The target was a winged helix-turn-helix domain-containing protein from Alphaproteobacteria.

Target sequence: MLRRQESDYSRRKRVGVTYRFGGWKLRTKTRELHSPRGEAVRLTKVEHALLVAFLDKPQIPLAREHLLQSTRIHEDIFDRSIDVQILRLRKKLELDASSPRMILTQRGRGYVFALPVERD

Starting minibinder sequence: DSHIKYIIRMMKRFLNYIATTILRIYRYLRRRLGGDEELVEIADRIFHYIMDIILDILDALEDYLQ

Every structure and binding outcome described here was computed, and none was measured in an experiment.

The first mutant combined p.Asn16Asp and p.Leu55Ala, and predicted affinity decreased. In the binder's first helix, Asn16 had only grazed the target's Ser81 and Val84, while Leu55, in the second helix, had rested against target Leu87, Arg88 and Lys91. The mutant could not be placed reliably. Alanine probably left that patch poorly covered, although the new charge at position 16 may also have contributed.

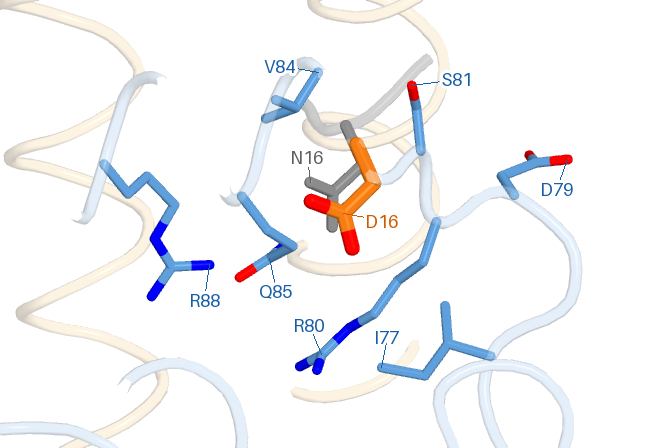
Close-up of p.Asn16Asp, with the old side chain in gray, the new one in orange and target residues, including Ser81, Val84 and Gln85, in blue. In every panel, a dashed line is a polar contact in that particular model; the text counts only contacts that most of the models share.

With p.Arg24Ile and p.Leu58Val, predicted affinity decreased relative to the starting design. Binder Arg24 had sat near the like-charged target Arg80, and binder Leu58 had just brushed target Arg88. Removing a repulsion might have been expected to help, but no dependable binding mode emerged, and the old contacts did not explain why.

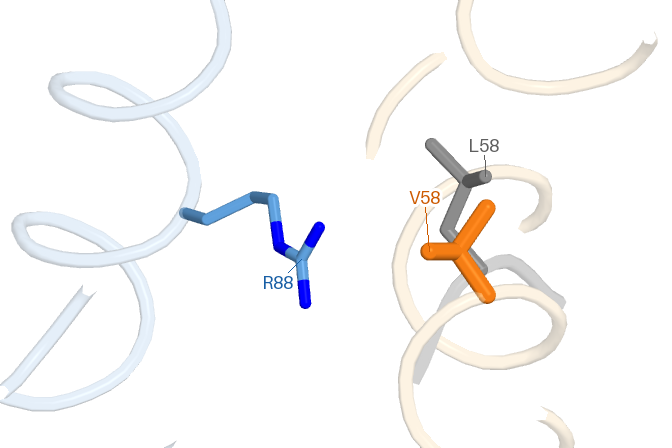
The p.Leu58Val substitution beside target Arg88.

Pairing p.Asn16Tyr with p.Glu62Asp produced a large increase in predicted affinity. Where asparagine had hardly reached the target, Tyr16 lay against its Asp79 and Val84 and hydrogen-bonded to its Gln85 and Arg88. Binder Asp62 kept the glutamate's contact with target Thr44 and salt bridge to Arg88, while binder Asp63 gained a salt bridge to target Arg42. Tyrosine's broad ring and polar tip plausibly suited this mixed surface, though the substitutions were not tested separately. Both were carried forward in what became the current lead.

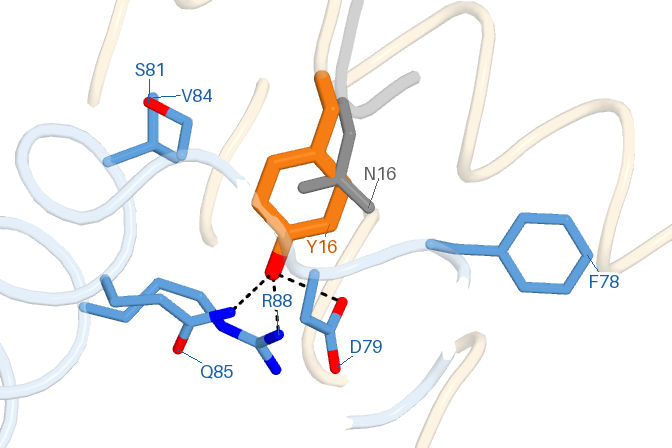
The p.Asn16Tyr substitution among target Asp79, Val84, Gln85 and Arg88.

Next came p.Thr20Val with p.Leu55Phe, and predicted affinity increased. In the first helix, Val20 exchanged threonine's hydrogen bond to target Ser81 for packing against Phe78, Arg80, Ser81 and Val84. Phe55 retained leucine's three target partners and also reached Val84. Elsewhere, binder Phe47 met target Leu87 and binder His48 hydrogen-bonded to target Lys91, although binder Asp56 lost its salt bridge to that lysine and binder Arg24 came near target Arg80. Fuller nonpolar coverage around Val84 may have outweighed these costs. The pair joined the current lead.

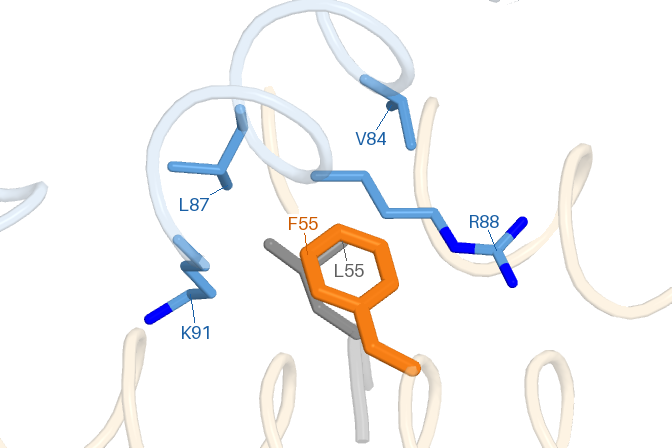
The p.Leu55Phe substitution with target Val84, Leu87, Arg88 and Lys91.

The single substitution p.Asp59Glu sharply decreased predicted affinity. The longer side chain, on the binder's second helix, kept the salt bridge to target Arg88 and added one to Lys92, but also approached the negatively charged target Glu47. Binder Asp56 regained its bridge to target Lys91, while Val20 lost target Arg80 and Val84, and His48 lost its hydrogen bond. The extra salt bridges apparently did not make up for the poorer fit.

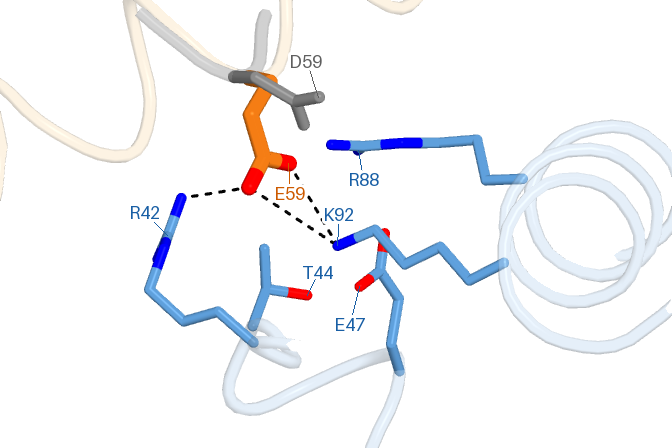
The p.Asp59Glu substitution near target Glu47, Arg88 and Lys92.

A mutant carrying p.Thr21Lys and p.Ala43Leu showed a large decrease in predicted affinity. Neither position, one in each binder helix, touched the target consistently before or after. Yet the binder shifted, and its Val20 lost contact with target Phe78, Arg80 and Ser81. The effect was presumably indirect, perhaps through the way the two helices sat together.

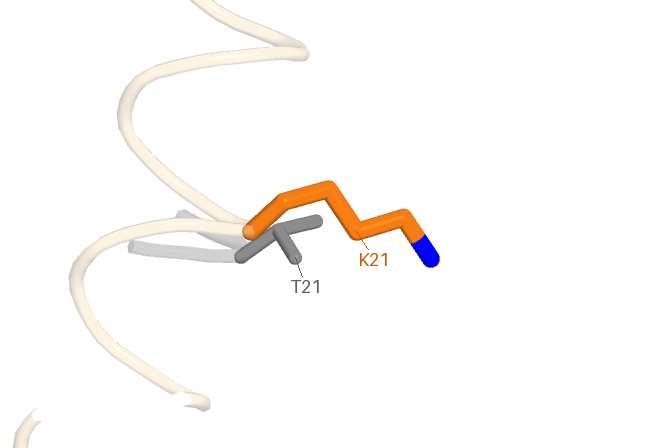
The p.Thr21Lys substitution, with no target residue close enough to be drawn.

When p.Arg27Glu was combined with p.Leu58Met, predicted affinity decreased steeply. Arg27, in the binder's first helix, had lain against target Asp83 and formed a salt bridge with it, and binder Leu58 had leaned on target Arg88. The mutant's position on the target was uncertain. Facing an aspartate with another negative charge was a likely cause, although a contribution from methionine could not be excluded.

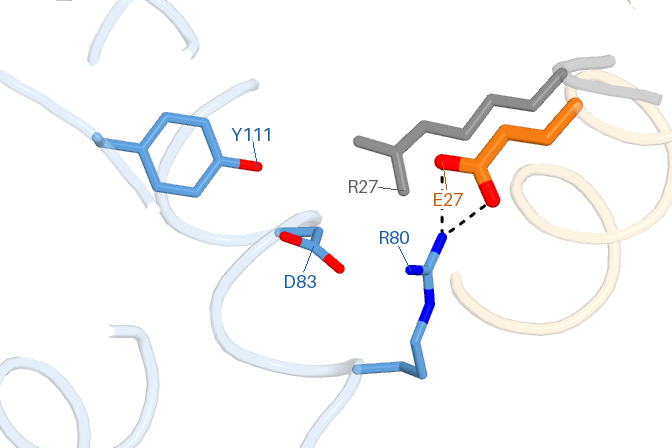
The p.Arg27Glu substitution near target Arg80, Asp83 and Tyr111.

On its own, p.Asp44Thr increased predicted affinity. This position in the binder's second helix made no lasting target contact with either side chain, and the only change noted elsewhere was that binder Val20 no longer touched target Phe78. The contacts therefore did not account for the gain. The substitution was kept in the current lead.

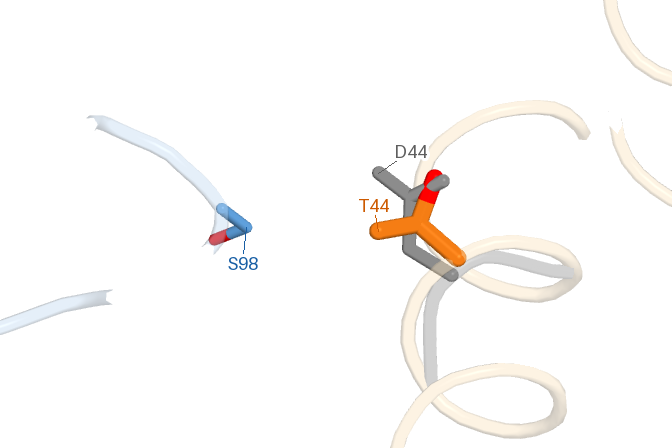
The p.Asp44Thr substitution, shown with target Ser98.

Reversing a charge with p.Arg24Asp decreased predicted affinity. The like-charge pairing with target Arg80 became a salt bridge, and binder Lys12 gained another with target Glu75. Binder Tyr16 also picked up target Ser81 and Val20 regained Phe78, but Val20 lost Ser81 and Arg27 stopped packing against target Asp83. An attractive local charge pair may have come at the expense of how the first helix sat.

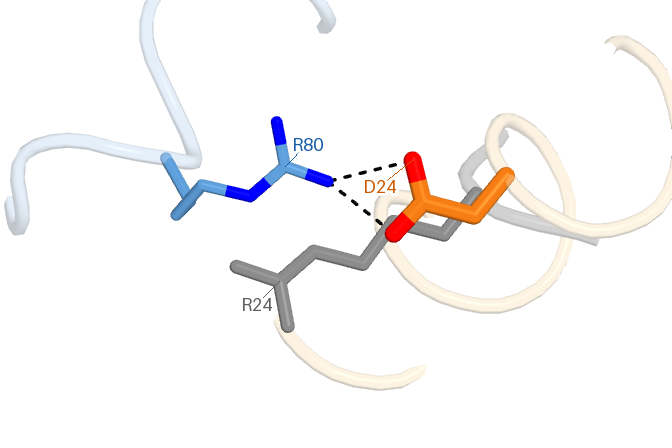
The p.Arg24Asp substitution beside target Arg80.

The substitutions p.Tyr16Arg and p.Tyr17Phe together brought a large decrease in predicted affinity. In the current lead, Tyr16 lay against target Phe78, Val84 and Gln85 and hydrogen-bonded to Gln85 and Arg88, whereas binder Tyr17 had no regular partner on the target. No convincing complex was obtained. Losing the ring at position 16 and putting a positive charge near Arg88 seemed the likelier explanation.

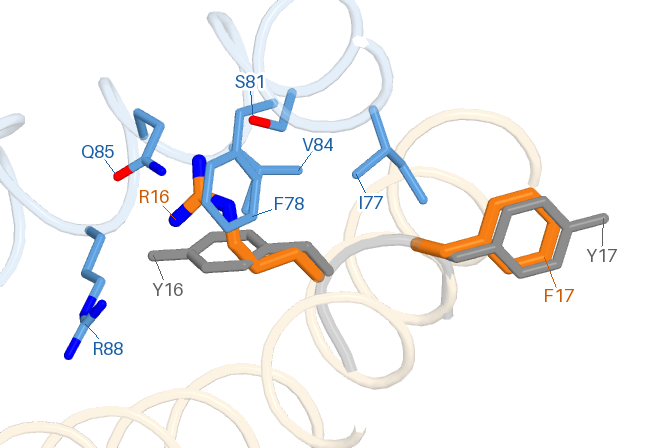
The p.Tyr16Arg and p.Tyr17Phe mutant laid onto the earlier design's pose, with target Phe78, Val84, Gln85 and Arg88.

After p.Leu58Lys, predicted affinity decreased greatly. Leucine had packed against target Arg88; lysine brought a like charge close to it, formed a salt bridge with target Asp76 and touched Phe78. The binder moved, and its Tyr16 gave up target Val84 and Gln85 for Ile77 and Ser81. The new charge appeared to favor a different arrangement that sacrificed much of the tyrosine's original fit.

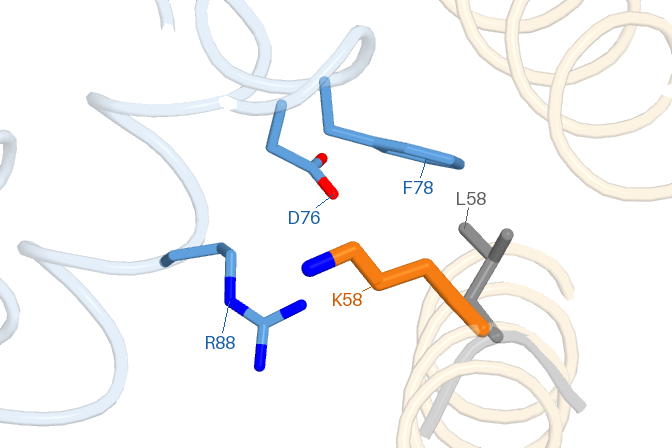
The p.Leu58Lys substitution with target Asp76, Phe78 and Arg88, the old binder laid onto the new pose.

Introducing p.Tyr16His alone caused a large decrease in predicted affinity. Histidine preserved the hydrogen bond to target Gln85 but lost the one to Arg88, along with the packing on Phe78, Val84 and Gln85. Binder Asp59 meanwhile came near both target Glu47 and Lys92. This comparison isolated position 16 and suggested that a smaller polar ring could not span the site as tyrosine did.

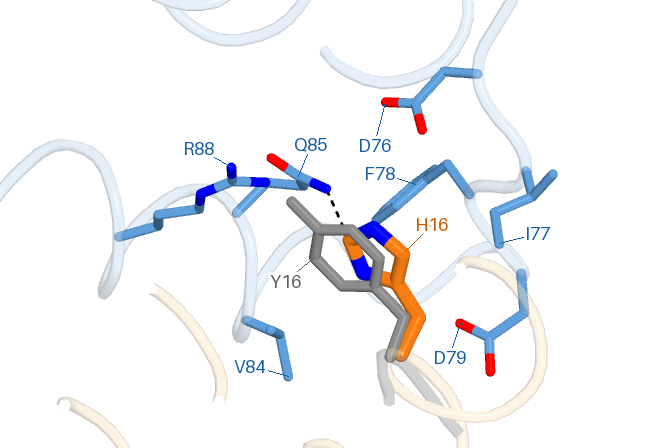
The p.Tyr16His substitution among target Phe78, Val84, Gln85 and Arg88.

For p.His48Val, predicted affinity decreased substantially. His48, in the binder's second helix, had hydrogen-bonded to target Lys91 and rested against Ser98 in a target loop. With valine, the binder had no well-defined placement. A short nonpolar side chain could not supply that hydrogen bond, and its branched shape is also less favorable in a helix, so either effect might have mattered.

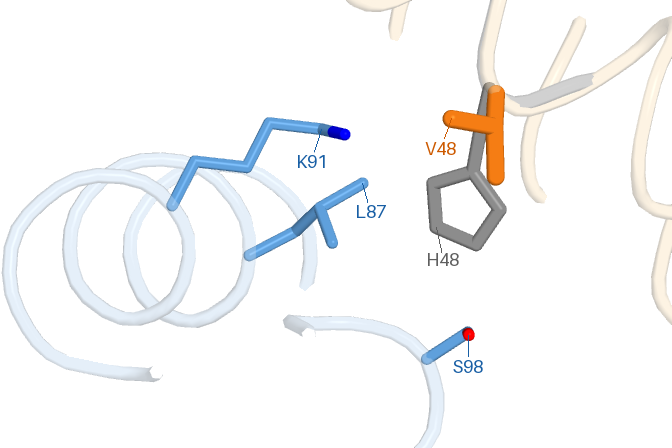
The p.His48Val mutant laid onto the earlier design's pose, with target Leu87, Lys91 and Ser98.

Another mutant joined p.Tyr16Gln to p.Gln66Trp, and the result was a steep decrease in predicted affinity. Gln16 made only glancing contact with target Gln85, in place of tyrosine's packing and hydrogen bonds. At the binder's C-terminus, Gln66 had skimmed target Arg31, and tryptophan found no stable partner. The loss at position 16 probably dominated, in keeping with the histidine result.

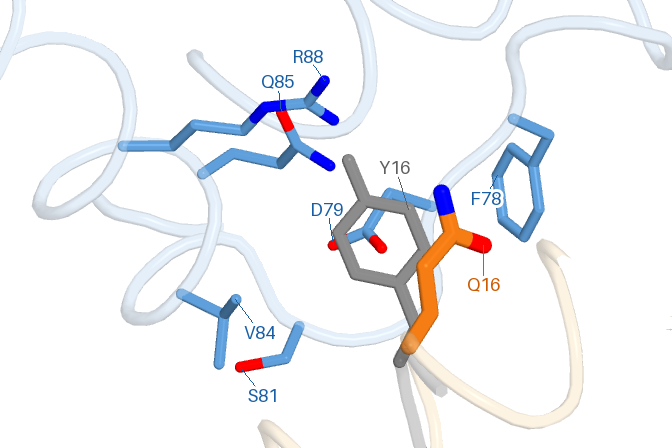
The p.Tyr16Gln substitution near target Phe78, Val84, Gln85 and Arg88.

Combining p.Ala19Trp and p.Met51Asp greatly decreased predicted affinity. Binder Ala19 had fitted against target Val84, and binder Met51 against target Leu87. The modelling did not settle on a trustworthy complex. Tryptophan may have crowded a space suited to a methyl group, and aspartate would have set a charge against a nonpolar surface. Either could have been enough.

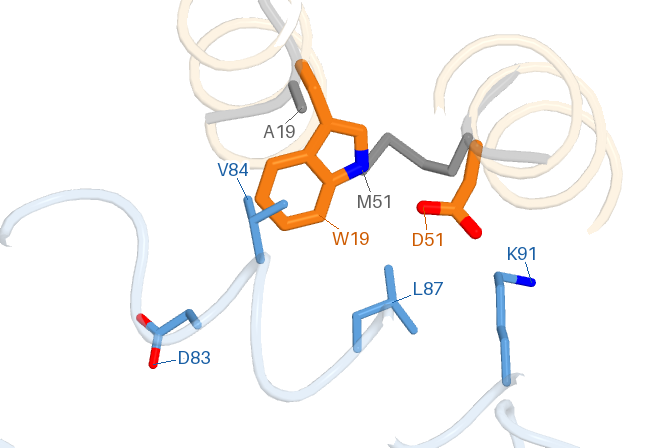
The p.Ala19Trp and p.Met51Asp mutant laid onto the earlier design's pose, with target Asp83, Val84, Leu87 and Lys91.

With p.Tyr17Arg and p.Thr44Asp in the binder, predicted affinity decreased markedly. Neither position held a persistent target contact in either design, but binder Val20 lost target Ser81 and Val84, while binder Arg13 and Tyr16 picked up target Phe78 and Asp79, respectively. Restoring Asp44 undid an earlier favorable substitution and may have explained part of the decrease, though its share could not be separated from that of Arg17.

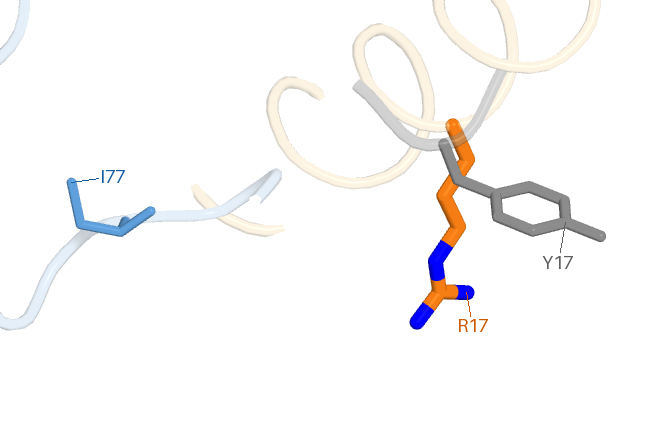
The p.Tyr17Arg substitution, shown with target Ile77.

Adding a hydroxyl through p.Phe55Tyr led to a large decrease in predicted affinity. Binder Phe55 had nestled among target Val84, Leu87, Arg88 and Lys91, and the tyrosine mutant could not be positioned with confidence. Since leucine and phenylalanine had both been accommodated, the site probably lacked room or a hydrogen-bonding partner for a polar tip.

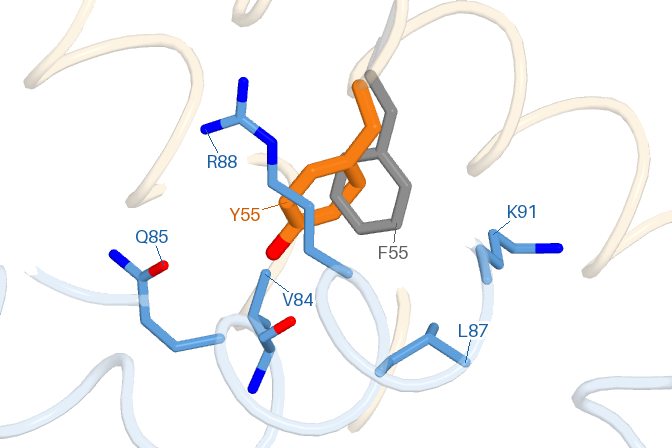
The p.Phe55Tyr mutant laid onto the earlier design's pose, with target Val84, Leu87, Arg88 and Lys91.

The best design overall carried p.Asn16Tyr, p.Thr20Val, p.Asp44Thr, p.Leu55Phe and p.Glu62Asp. Its interface was modelled with confidence, and its predicted affinity had increased greatly over that of the starting design.

Final sequence: DSHIKYIIRMMKRFLYYIAVTILRIYRYLRRRLGGDEELVEIATRIFHYIMDIIFDILDALDDYLQ

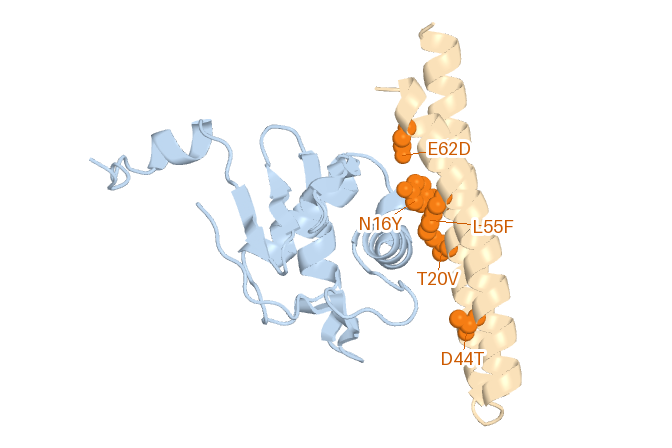
The whole final complex, with the target in pale blue, the binder in pale orange and the side chains that differ from the start as orange spheres.

Taken together, the predictions favored a binder that covered the target's helical surface around Val84 and Leu87 with closely fitting nonpolar side chains. Phenylalanine at binder position 55 and valine at 20 served this purpose, supported by a small Ala19 and by Leu23, Phe47 and Met51. Position 16 fared best with tyrosine, which combined packing with hydrogen bonds to target Gln85 and Arg88.

Around that core, the favored binder met the target's charges with matching partners: Arg13 for target Glu75, Arg27 for Asp83, His48 and Asp52 for Lys91, and Asp59 and Asp62 for Arg88, against which the nonpolar Leu58 also rested. Threonine was preferred to aspartate at binder position 44, for reasons the contacts did not reveal.

The predictions argued against a smaller ring at binder position 16, a hydroxyl on the ring at 55, valine at 48, a positive charge at 58 and a longer acid at 59. From paired substitutions, they also cautioned against bulk at 19 and negative charge at 27 or 51. New salt bridges at 24, 58 and 59 each accompanied lower predicted affinity, which suggested that preserving the fit of both helices mattered more than adding a charge pair.